The target was 8-oxo-dGTP diphosphatase from Pseudomonadota.

Target sequence: MPIINACLGIIYNKLENSVLLACRPEGKPFAGYWEFPGGKLERDESAFAALIRELNEELDIIVAIPNLSYLDQIEYQYPHALVTLDIILVTAWQNEPQPLEGQKLFWYQLDKDIELEPLLPTTAKIFELLANYL

Starting binder: QKKFSYEEFENAKTPEEKAEFIRLRLEELKEEKKSPGFTPENVPAYMLLFMILSDELDKFVKKEKAANQ

Folding the sequences together gives this model.
């Protein structure tokens, strides 16, 4: 049974107490929904390496391994595959994030009552988990 | 009768073949929505695989376009 590994990054600005979300662009499934950036791991790729690559491809940022912290993993068992989602905290990076894939970017402030909709269901689940880590 | 297989999706050599496996996942999801285990809290689990497959197809198409230029 195959295992499908994916990761996502909680890009955290501690000074503003905010996390970066991306709005899926027109032409993609769930266009207009907000998500944490990330992607599927490639063959023989670690979760940290995959996130660094994905963040560079999607946002033009450069992240070094010491600025990554592994937070949690969510598993989803399907009839024919196991999907794992590695949740990784990103505390520092070089460059200003740029929407290289047509997405919209938003710095969501964790300590304010801001309604941002619609969220992907996985995004909502991750926010529930963040209370344990931030 | 044919069922979704991630290995076959990965090994498919054309966007059209990969898209067929995504359609099979959508059919699988329709049946899962009927199960007693499907709840609002489980929606992320049921949708995540579909999202991953769709994004992988987009990457595959982009790579083919770049290779053909």
């Amino acid at each position: 049974m195959p295992i499908i590994n994916a990761c996502l990054g909680i890009i955290y600005n501690k000074l503003e107490n905010s996390v970066l979300l991306a709005c899926r662009p027109e032409g993609k499934p769930f266009a207009g929904y907000w998500e944490f950036p990330g992607g599927k791991l490639e063959r023989d790729e670690s979760a940290f390496a995959a996130l660094i690559r994905e963040l560079n491809e999607e946002l033009d940022i450069i992240v070094a391994i010491p600025n990554l912290s592994y937070l949690d993993q969510i598993e989803y068992q399907y009839p024919h595959a196991l999907v794992t989602l590695d949740i990784i905290l990103v505390t520092a990076w070089q460059n200003e994030p740029q929407p290289l894939e047509g997405q919209k970017l938003f710095w969501y402030q964790l300590d304010k009552d801001i309604e941002l909709e619609p969220l992907l269901p996985t995004t909502a689940k991750i926010f529930e988990l963040l209370a344990n880590y931030l | 009768q044919k069922k979704f297989s991630y290995e076959e999706f990965e090994n498919a050599k054309t966007p059209e073949e990969k898209a067929e496996f995504i359609r099979l996942r959508l059919e699988e999801l329709k049946e899962e929505k009927k199960s007693p285990g499907f709840t609002p809290e489980n929606v992320p689990a049921y949708m995540l695989l579909f999202m991953i497959l769709s994004d992988e197809l987009d990457k595959f198409v982009k790579k083919e376009k770049a290779a053909n230029q």

All structures and effects on binding described here came from computed models of the complex, and none was measured.

## Step 1: E32R

The E32R variant was predicted to bind about as strongly as the starting design, which remained the incumbent. Glu32, in the binder's second helix, had only grazed target Pro79, and the arginine found no lasting partner. The binder shifted, trading backbone hydrogen bonds to target Tyr78 for new packing on target Tyr78 and Lys40, with no apparent net benefit.

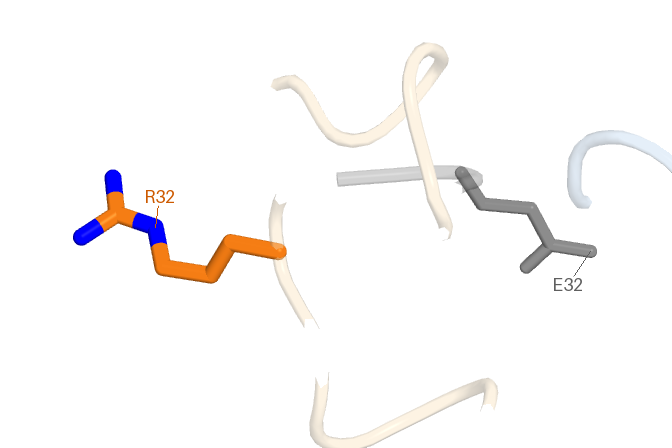
E32R, with the old binder overlaid on the new pose, the old side chain gray and the new one orange; target residues, blue in close-ups, are too distant to appear here. Each close-up shows one of several predicted models, with close polar atoms joined by dashes; a bond that most other predictions lack is treated as absent in the text.

## Step 2: K3G/A45L

K3G/A45L was predicted to impair binding and was dropped. Binder Lys3, in a loop, had no stable contact, whereas Ala45 in the third helix lay against target Tyr76 and made a backbone hydrogen bond to target Tyr78. The variant could not be placed reliably on the target. Leucine may have been too bulky there, but the flexibility added by glycine could also have contributed.

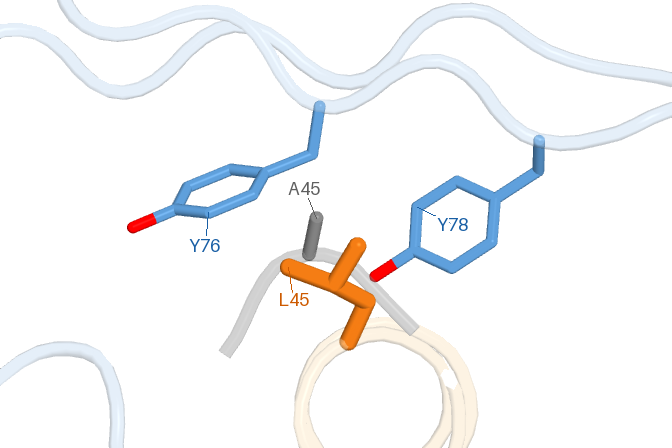
A45L, with target Tyr76 and Tyr78.

## Step 3: R25F/L49F

Of the incumbent and the R25F/L49F variant, the better predicted binder was the variant, and both replacements were kept. In the binder's second helix, Phe25 rested on target Tyr78 as the arginine had. In the third helix, Leu49 had met only Tyr78, through packing and a backbone hydrogen bond; Phe49 lost that bond but spanned target Ile4, Tyr78 and Ala81. Binder Tyr46 also gained target Tyr78 and Pro79, and binder Ile52 reached target Val83. Fuller coverage of this largely nonpolar patch plausibly explained the gain, though this step did not separate the two replacements.

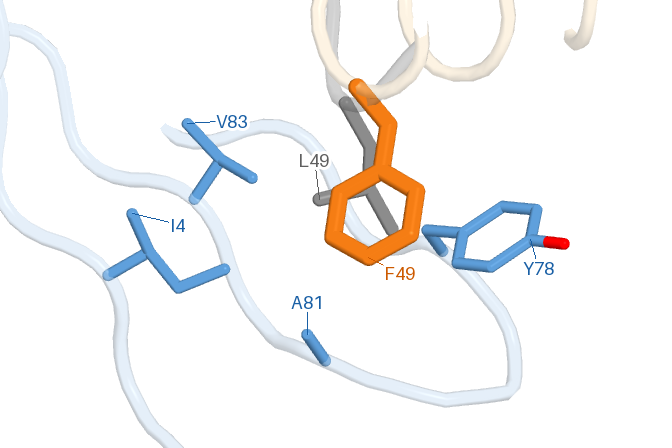
L49F, with target Ile4, Tyr78, Ala81 and Val83.

## Step 4: Q1N

The complex with the Q1N variant was predicted to be about as tight as the incumbent's, and Gln1 stayed. Neither amide side chain made a persistent target contact from the tip of the binder's N-terminal loop, so shortening it presumably mattered little.

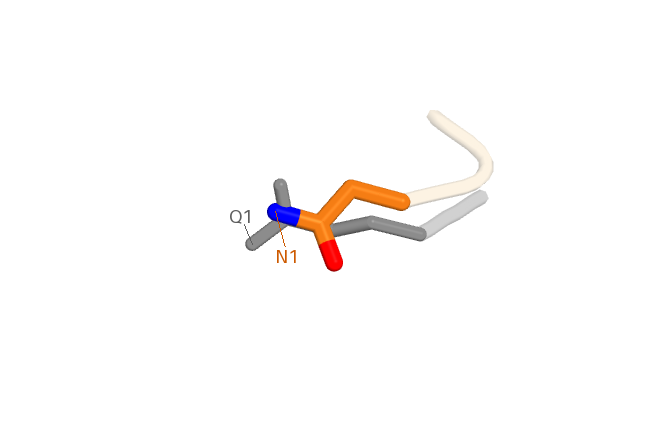
Q1N, with no target residue near enough to show.

## Step 5: F49P/S54M

Following F49P/S54M, the target was predicted to be bound less well than by the incumbent, and the pair was discarded. Both positions lay in the binder's third helix. Met54 touched target Pro29, just as the serine had. Pro49 kept target Tyr78 and picked up Val83 but gave up Ile4 and Ala81, and the binder moved, losing the contact between its Phe25 and target Tyr78. Replacing a broad ring with helix-distorting proline seemed the likelier cause, although neither change was tested alone.

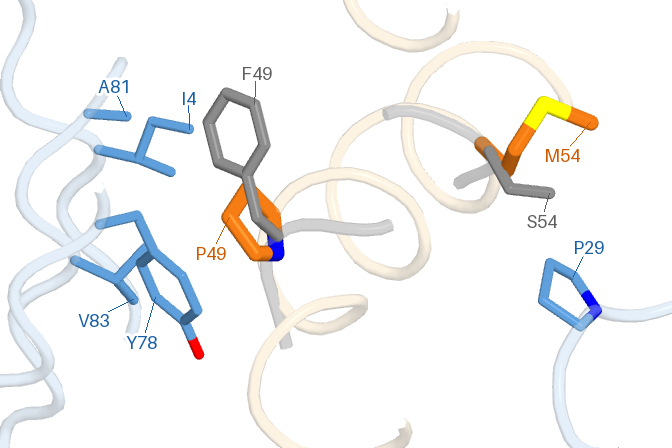
F49P/S54M, with target Ile4, Pro29, Tyr78, Ala81 and Val83.

## Step 6: E56I

With E56I present, the binder's predicted hold on the target tightened greatly, and the variant became the incumbent. Both glutamate and isoleucine at this third-helix position lay against target Lys40. The glutamate had formed no salt bridge there, so a hydrocarbon side chain may have better suited the lysine's nonpolar stem.

The binder also settled into a different pose. Its Phe25 moved from target Tyr78 to His80, its Glu28 joined it there, and its Leu48 reached target Phe30, while its Pro44 left target Tyr76 and Pro121. Some of the gain may have come from this rearrangement.

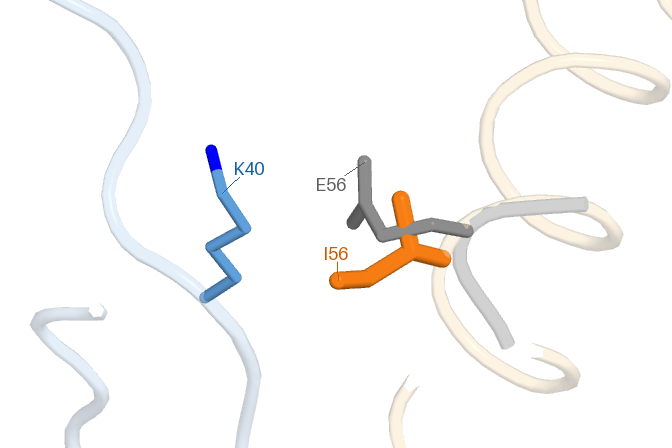
E56I, with target Lys40.

## Step 7: K63R

The K63R variant was expected to bind about as strongly as the incumbent and was not adopted. Lys63, late in the binder's third helix, had formed a salt bridge with target Glu42. Arginine extended this to target Glu54 and Glu57, and binder Lys62 gained a hydrogen bond to the Glu57 backbone. However, Arg63 also approached the positively charged target Arg53. That repulsion, or the cost of stripping water from charged groups, may have offset the new bridges.

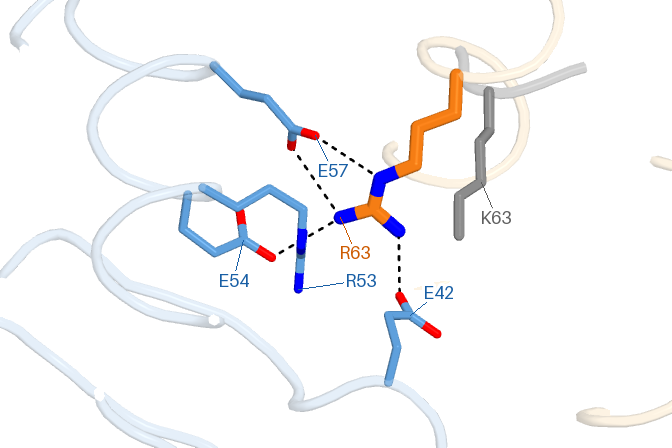
K63R, with target Glu42, Arg53, Glu54 and Glu57.

## Step 8: E7D

E7D made no appreciable difference to predicted binding, so Glu7 was retained. In the binder's first helix, either acid only brushed target Pro2. The replacement preserved both the charge and this marginal contact, which fitted the neutral result.

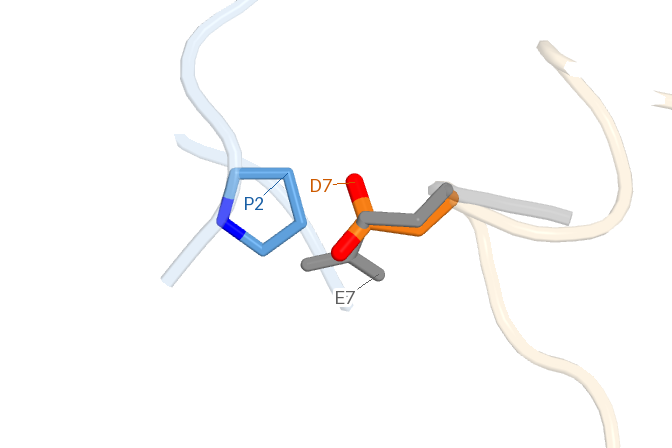
E7D, with target Pro2.

## Step 9: M47G/D58E

Between the incumbent and the M47G/D58E variant, the better predicted binder was by far the incumbent. In the binder's third helix, Met47 had leaned on target Phe30 and Asp58 had formed a salt bridge with target Lys28. No dependable pose emerged for the variant. Glutamate preserved the negative charge, whereas glycine removed a hydrophobic side chain and may have loosened the helix, making M47G the stronger suspect.

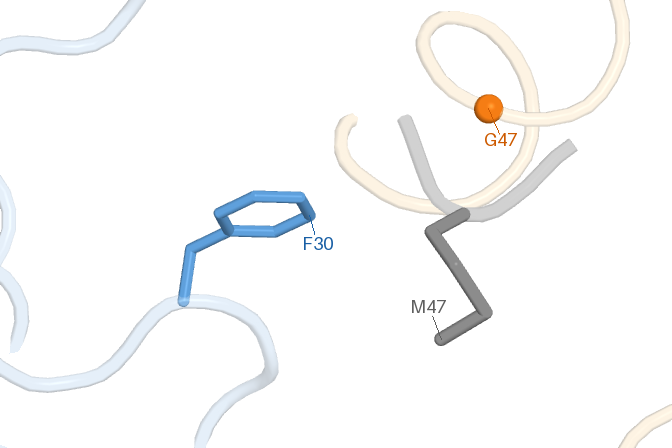
M47G and target Phe30, with the variant overlaid on the earlier design's pose.

## Step 10: D58E/K63R

The modelled complex with the D58E/K63R variant was about as tight as the incumbent's, and neither replacement was taken up. Binder Glu58 maintained the salt bridge to target Lys28, and binder Arg63 repeated its contacts from step 7. Since K63R alone had been neutral, position 58 appeared to accept either acid, which pointed further to the glycine as the cause of the loss in step 9.

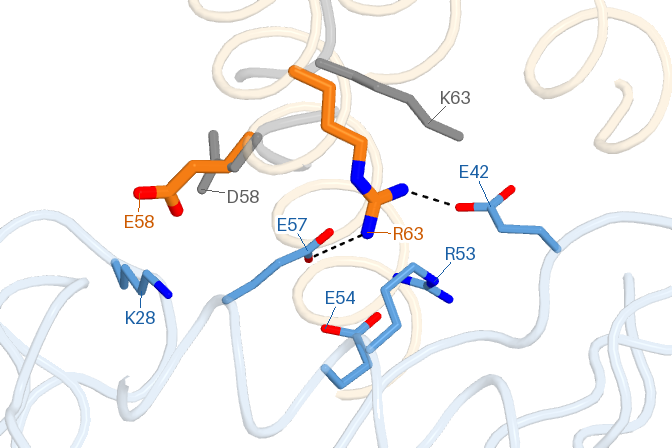
D58E/K63R, with target Lys28, Glu42, Arg53, Glu54 and Glu57.

## Step 11: P44L/K63R

Following P44L/K63R, the target was predicted to be bound better than by the incumbent, and both replacements were carried forward. Pro44, near the start of the binder's third helix, had lacked a regular partner since step 6. Leucine reached target Phe30, joining binder Met47 and Leu48 around that ring. Binder Arg63 made the same salt bridges that had twice brought no gain, so the credit most likely belonged to P44L and its added hydrophobic packing.

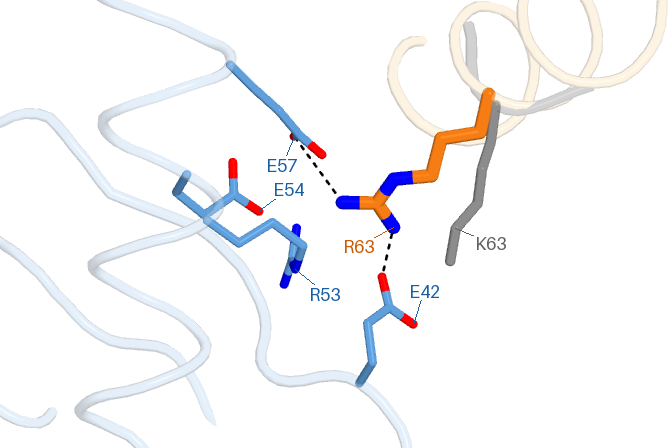
K63R, with target Glu42, Arg53, Glu54 and Glu57.

## Step 12: F49L

With F49L in place, the binder's modelled hold loosened sharply, and Phe49 stayed. Its ring had stretched from the third helix across target Ile4, Tyr78, His80 and Ala81, of which leucine retained only Tyr78. Farther away, binder Leu44 slid from target Phe30 to Pro121, and binder Asp58 lost its salt bridge to target Lys28. This reversal isolated one replacement from step 3 and suggested that hydrophobicity alone was insufficient: the site favored the breadth of an aromatic ring.

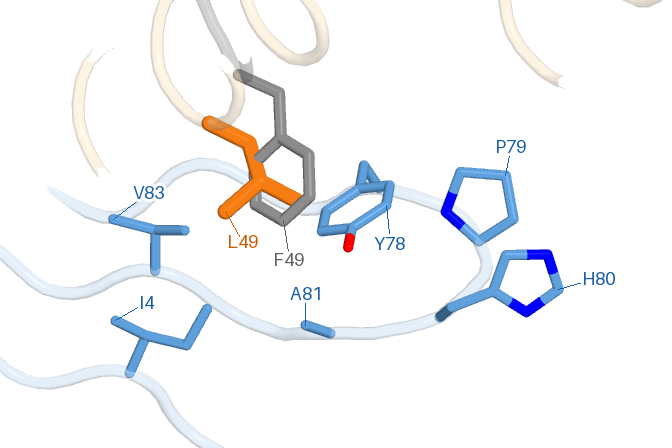
F49L, with target Ile4, Tyr78, Pro79, His80, Ala81 and Val83.

## Step 13: E10W/E28N

The E10W/E28N variant was predicted to bind less strongly than the incumbent and was set aside. Glu10 in the binder's first helix had formed a salt bridge with target Lys40, while Glu28 in the second had packed against target His80 and hydrogen-bonded to it. Neither new residue engaged the target consistently, and binder Arg63 lost its bridge to target Glu54. Tryptophan lacked the charge and asparagine perhaps the reach, but their shares of the loss could not be separated.

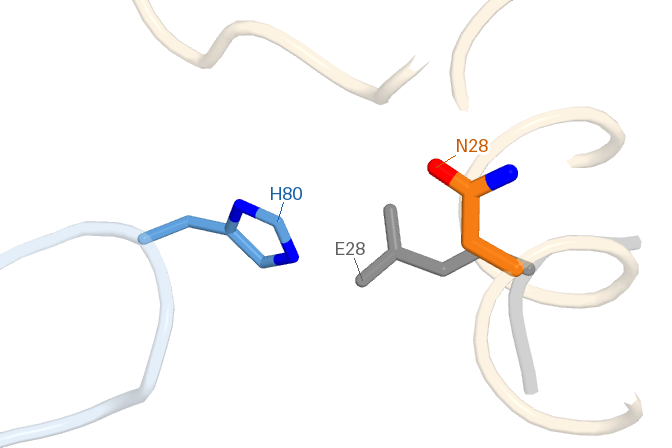
E28N, with target His80.

## Step 14: Y46W/I56M

Y46W/I56M was computed to weaken binding, leaving the incumbent in place. Both third-helix positions kept their partners, with Trp46 on target Pro79 and Met56 on target Lys40. The losses appeared elsewhere, as binder Glu28 and Phe49 stopped packing against target His80. The larger ring may have disturbed the fit along that loop, or flexible methionine may have served less well than branched isoleucine; neither was tried alone.

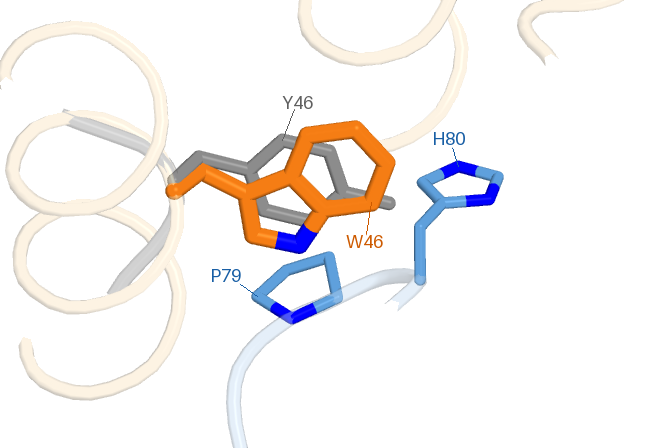
Y46W, with target Pro79 and His80.

## Step 15: Y6N

Of the incumbent and the Y6N variant, the incumbent was predicted to be much the better binder. Tyr6, in the binder's first helix, had covered target Pro2 and Ile4, and with asparagine the binder's placement became uncertain. A small polar side chain presumably could not replace the ring on these nonpolar residues, suggesting that Tyr6 was an anchor.

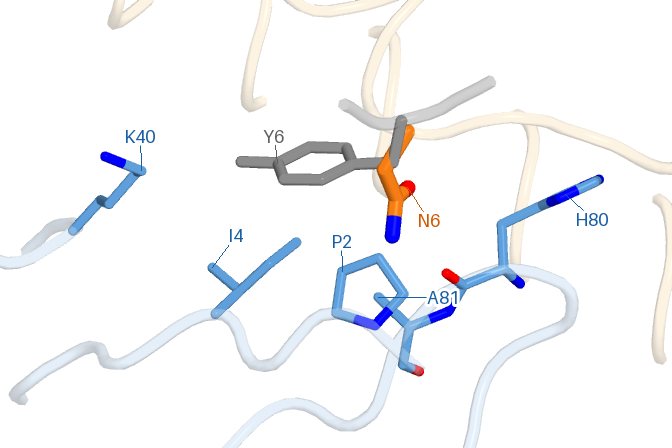
Y6N overlaid on the earlier design's pose, with target Pro2, Ile4, Lys40, His80 and Ala81.

## Step 16: L48I/K62Q

The complex with the L48I/K62Q variant was computed to be about as tight as the incumbent's, and the pair was not kept. In the binder's third helix, Ile48 preserved leucine's contacts with target Phe30, Tyr78 and Pro121. Gln62 only skimmed target Glu101, with which the lysine had formed a salt bridge. Unless the two effects cancelled, position 48 tolerated different branching and that bridge was dispensable.

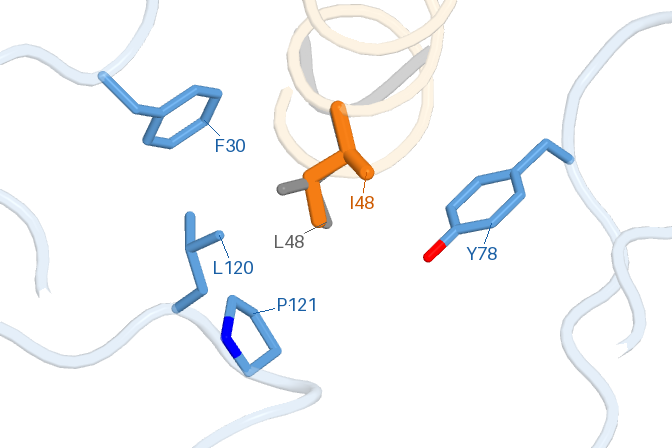
L48I, with target Phe30, Tyr78, Leu120 and Pro121.

## Step 17: F4T/M47Y

Following F4T/M47Y, the target was expected to be bound far less well than by the incumbent, and both were rejected. Phe4 in the binder's N-terminal loop had rested against target His80, whereas Thr4 made a backbone hydrogen bond to it. Binder Lys3 moved onto His80, and binder Phe49 came off it. In the third helix, Tyr47 still met target Phe30, as methionine had. Lost aromatic packing around His80 offered one explanation, but a poorer fit of tyrosine at Phe30 could not be excluded.

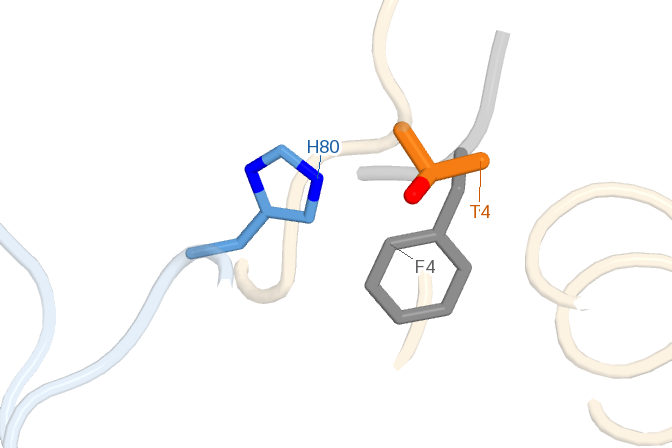
F4T, with target His80.

## Step 18: E32Q/R63K

With E32Q/R63K present, the binder's predicted hold stayed about the same, so the incumbent stood. Position 32 in the second helix had no settled target contact with either residue. In the third helix, Lys63 lost all of arginine's salt bridges, to target Glu42, Glu54 and Glu57, but also escaped the like charge of target Arg53. As in step 7, this charged network seemed to contribute little overall.

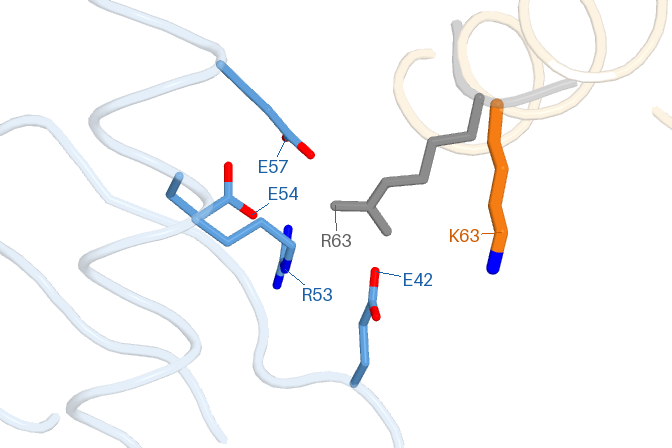
R63K, with target Glu42, Arg53, Glu54 and Glu57.

## Step 19: Y46F

The Y46F variant was predicted to bind about as strongly as the incumbent, and Tyr46 was retained. Either ring reached from the binder's third helix to target Pro79, suggesting that the contact did not need the hydroxyl group.

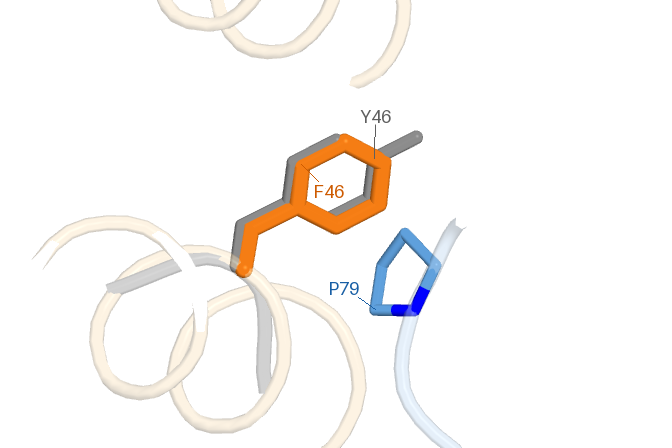
Y46F, with target Pro79.

## The final design and what the target favored

The best design was the incumbent from step 11, carrying R25F/P44L/L49F/E56I/K63R. It was predicted to bind far better than the starting design, and its interface was modelled with confidence.

Final binder: QKKFSYEEFENAKTPEEKAEFIRLFLEELKEEKKSPGFTPENVLAYMLFFMILSDILDKFVKREKAANQ

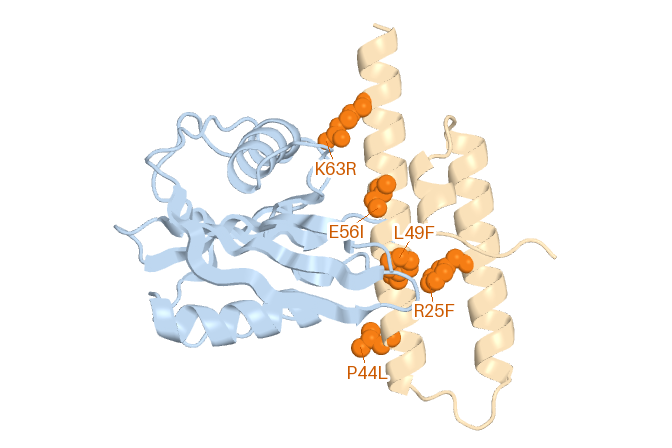
The whole final complex, with the target pale blue, the binder pale orange and the side chains that differ from the start as orange spheres.

The predictions favored broad hydrophobic coverage of the target. The clearest needs were aromatic rings at binder positions 6 and 49, with Tyr6 over target Pro2 and Ile4, and Phe49 across target Ile4, Tyr78, His80 and Ala81. Against target Lys40, binder position 56 did far better with isoleucine than with glutamate. Around target Phe30, the models favored a nonpolar cluster of binder Leu44, Met47 and either leucine or isoleucine at 48.

Binder Phe4, Phe25 and Glu28 at target His80, and binder Glu10 at target Lys40, also seemed worth keeping, although that evidence came only from paired replacements. Binder position 46 accepted tyrosine or phenylalanine, and position 58 either acid. Extra salt bridges from position 63, like the changes at peripheral positions 1, 7 and 32, brought no predicted benefit.

Above all, the predictions argued against shrinking the aromatic anchors. With less certainty, they also disfavored proline or glycine within the contact face of the third helix, and replacements that thinned the packing around target His80.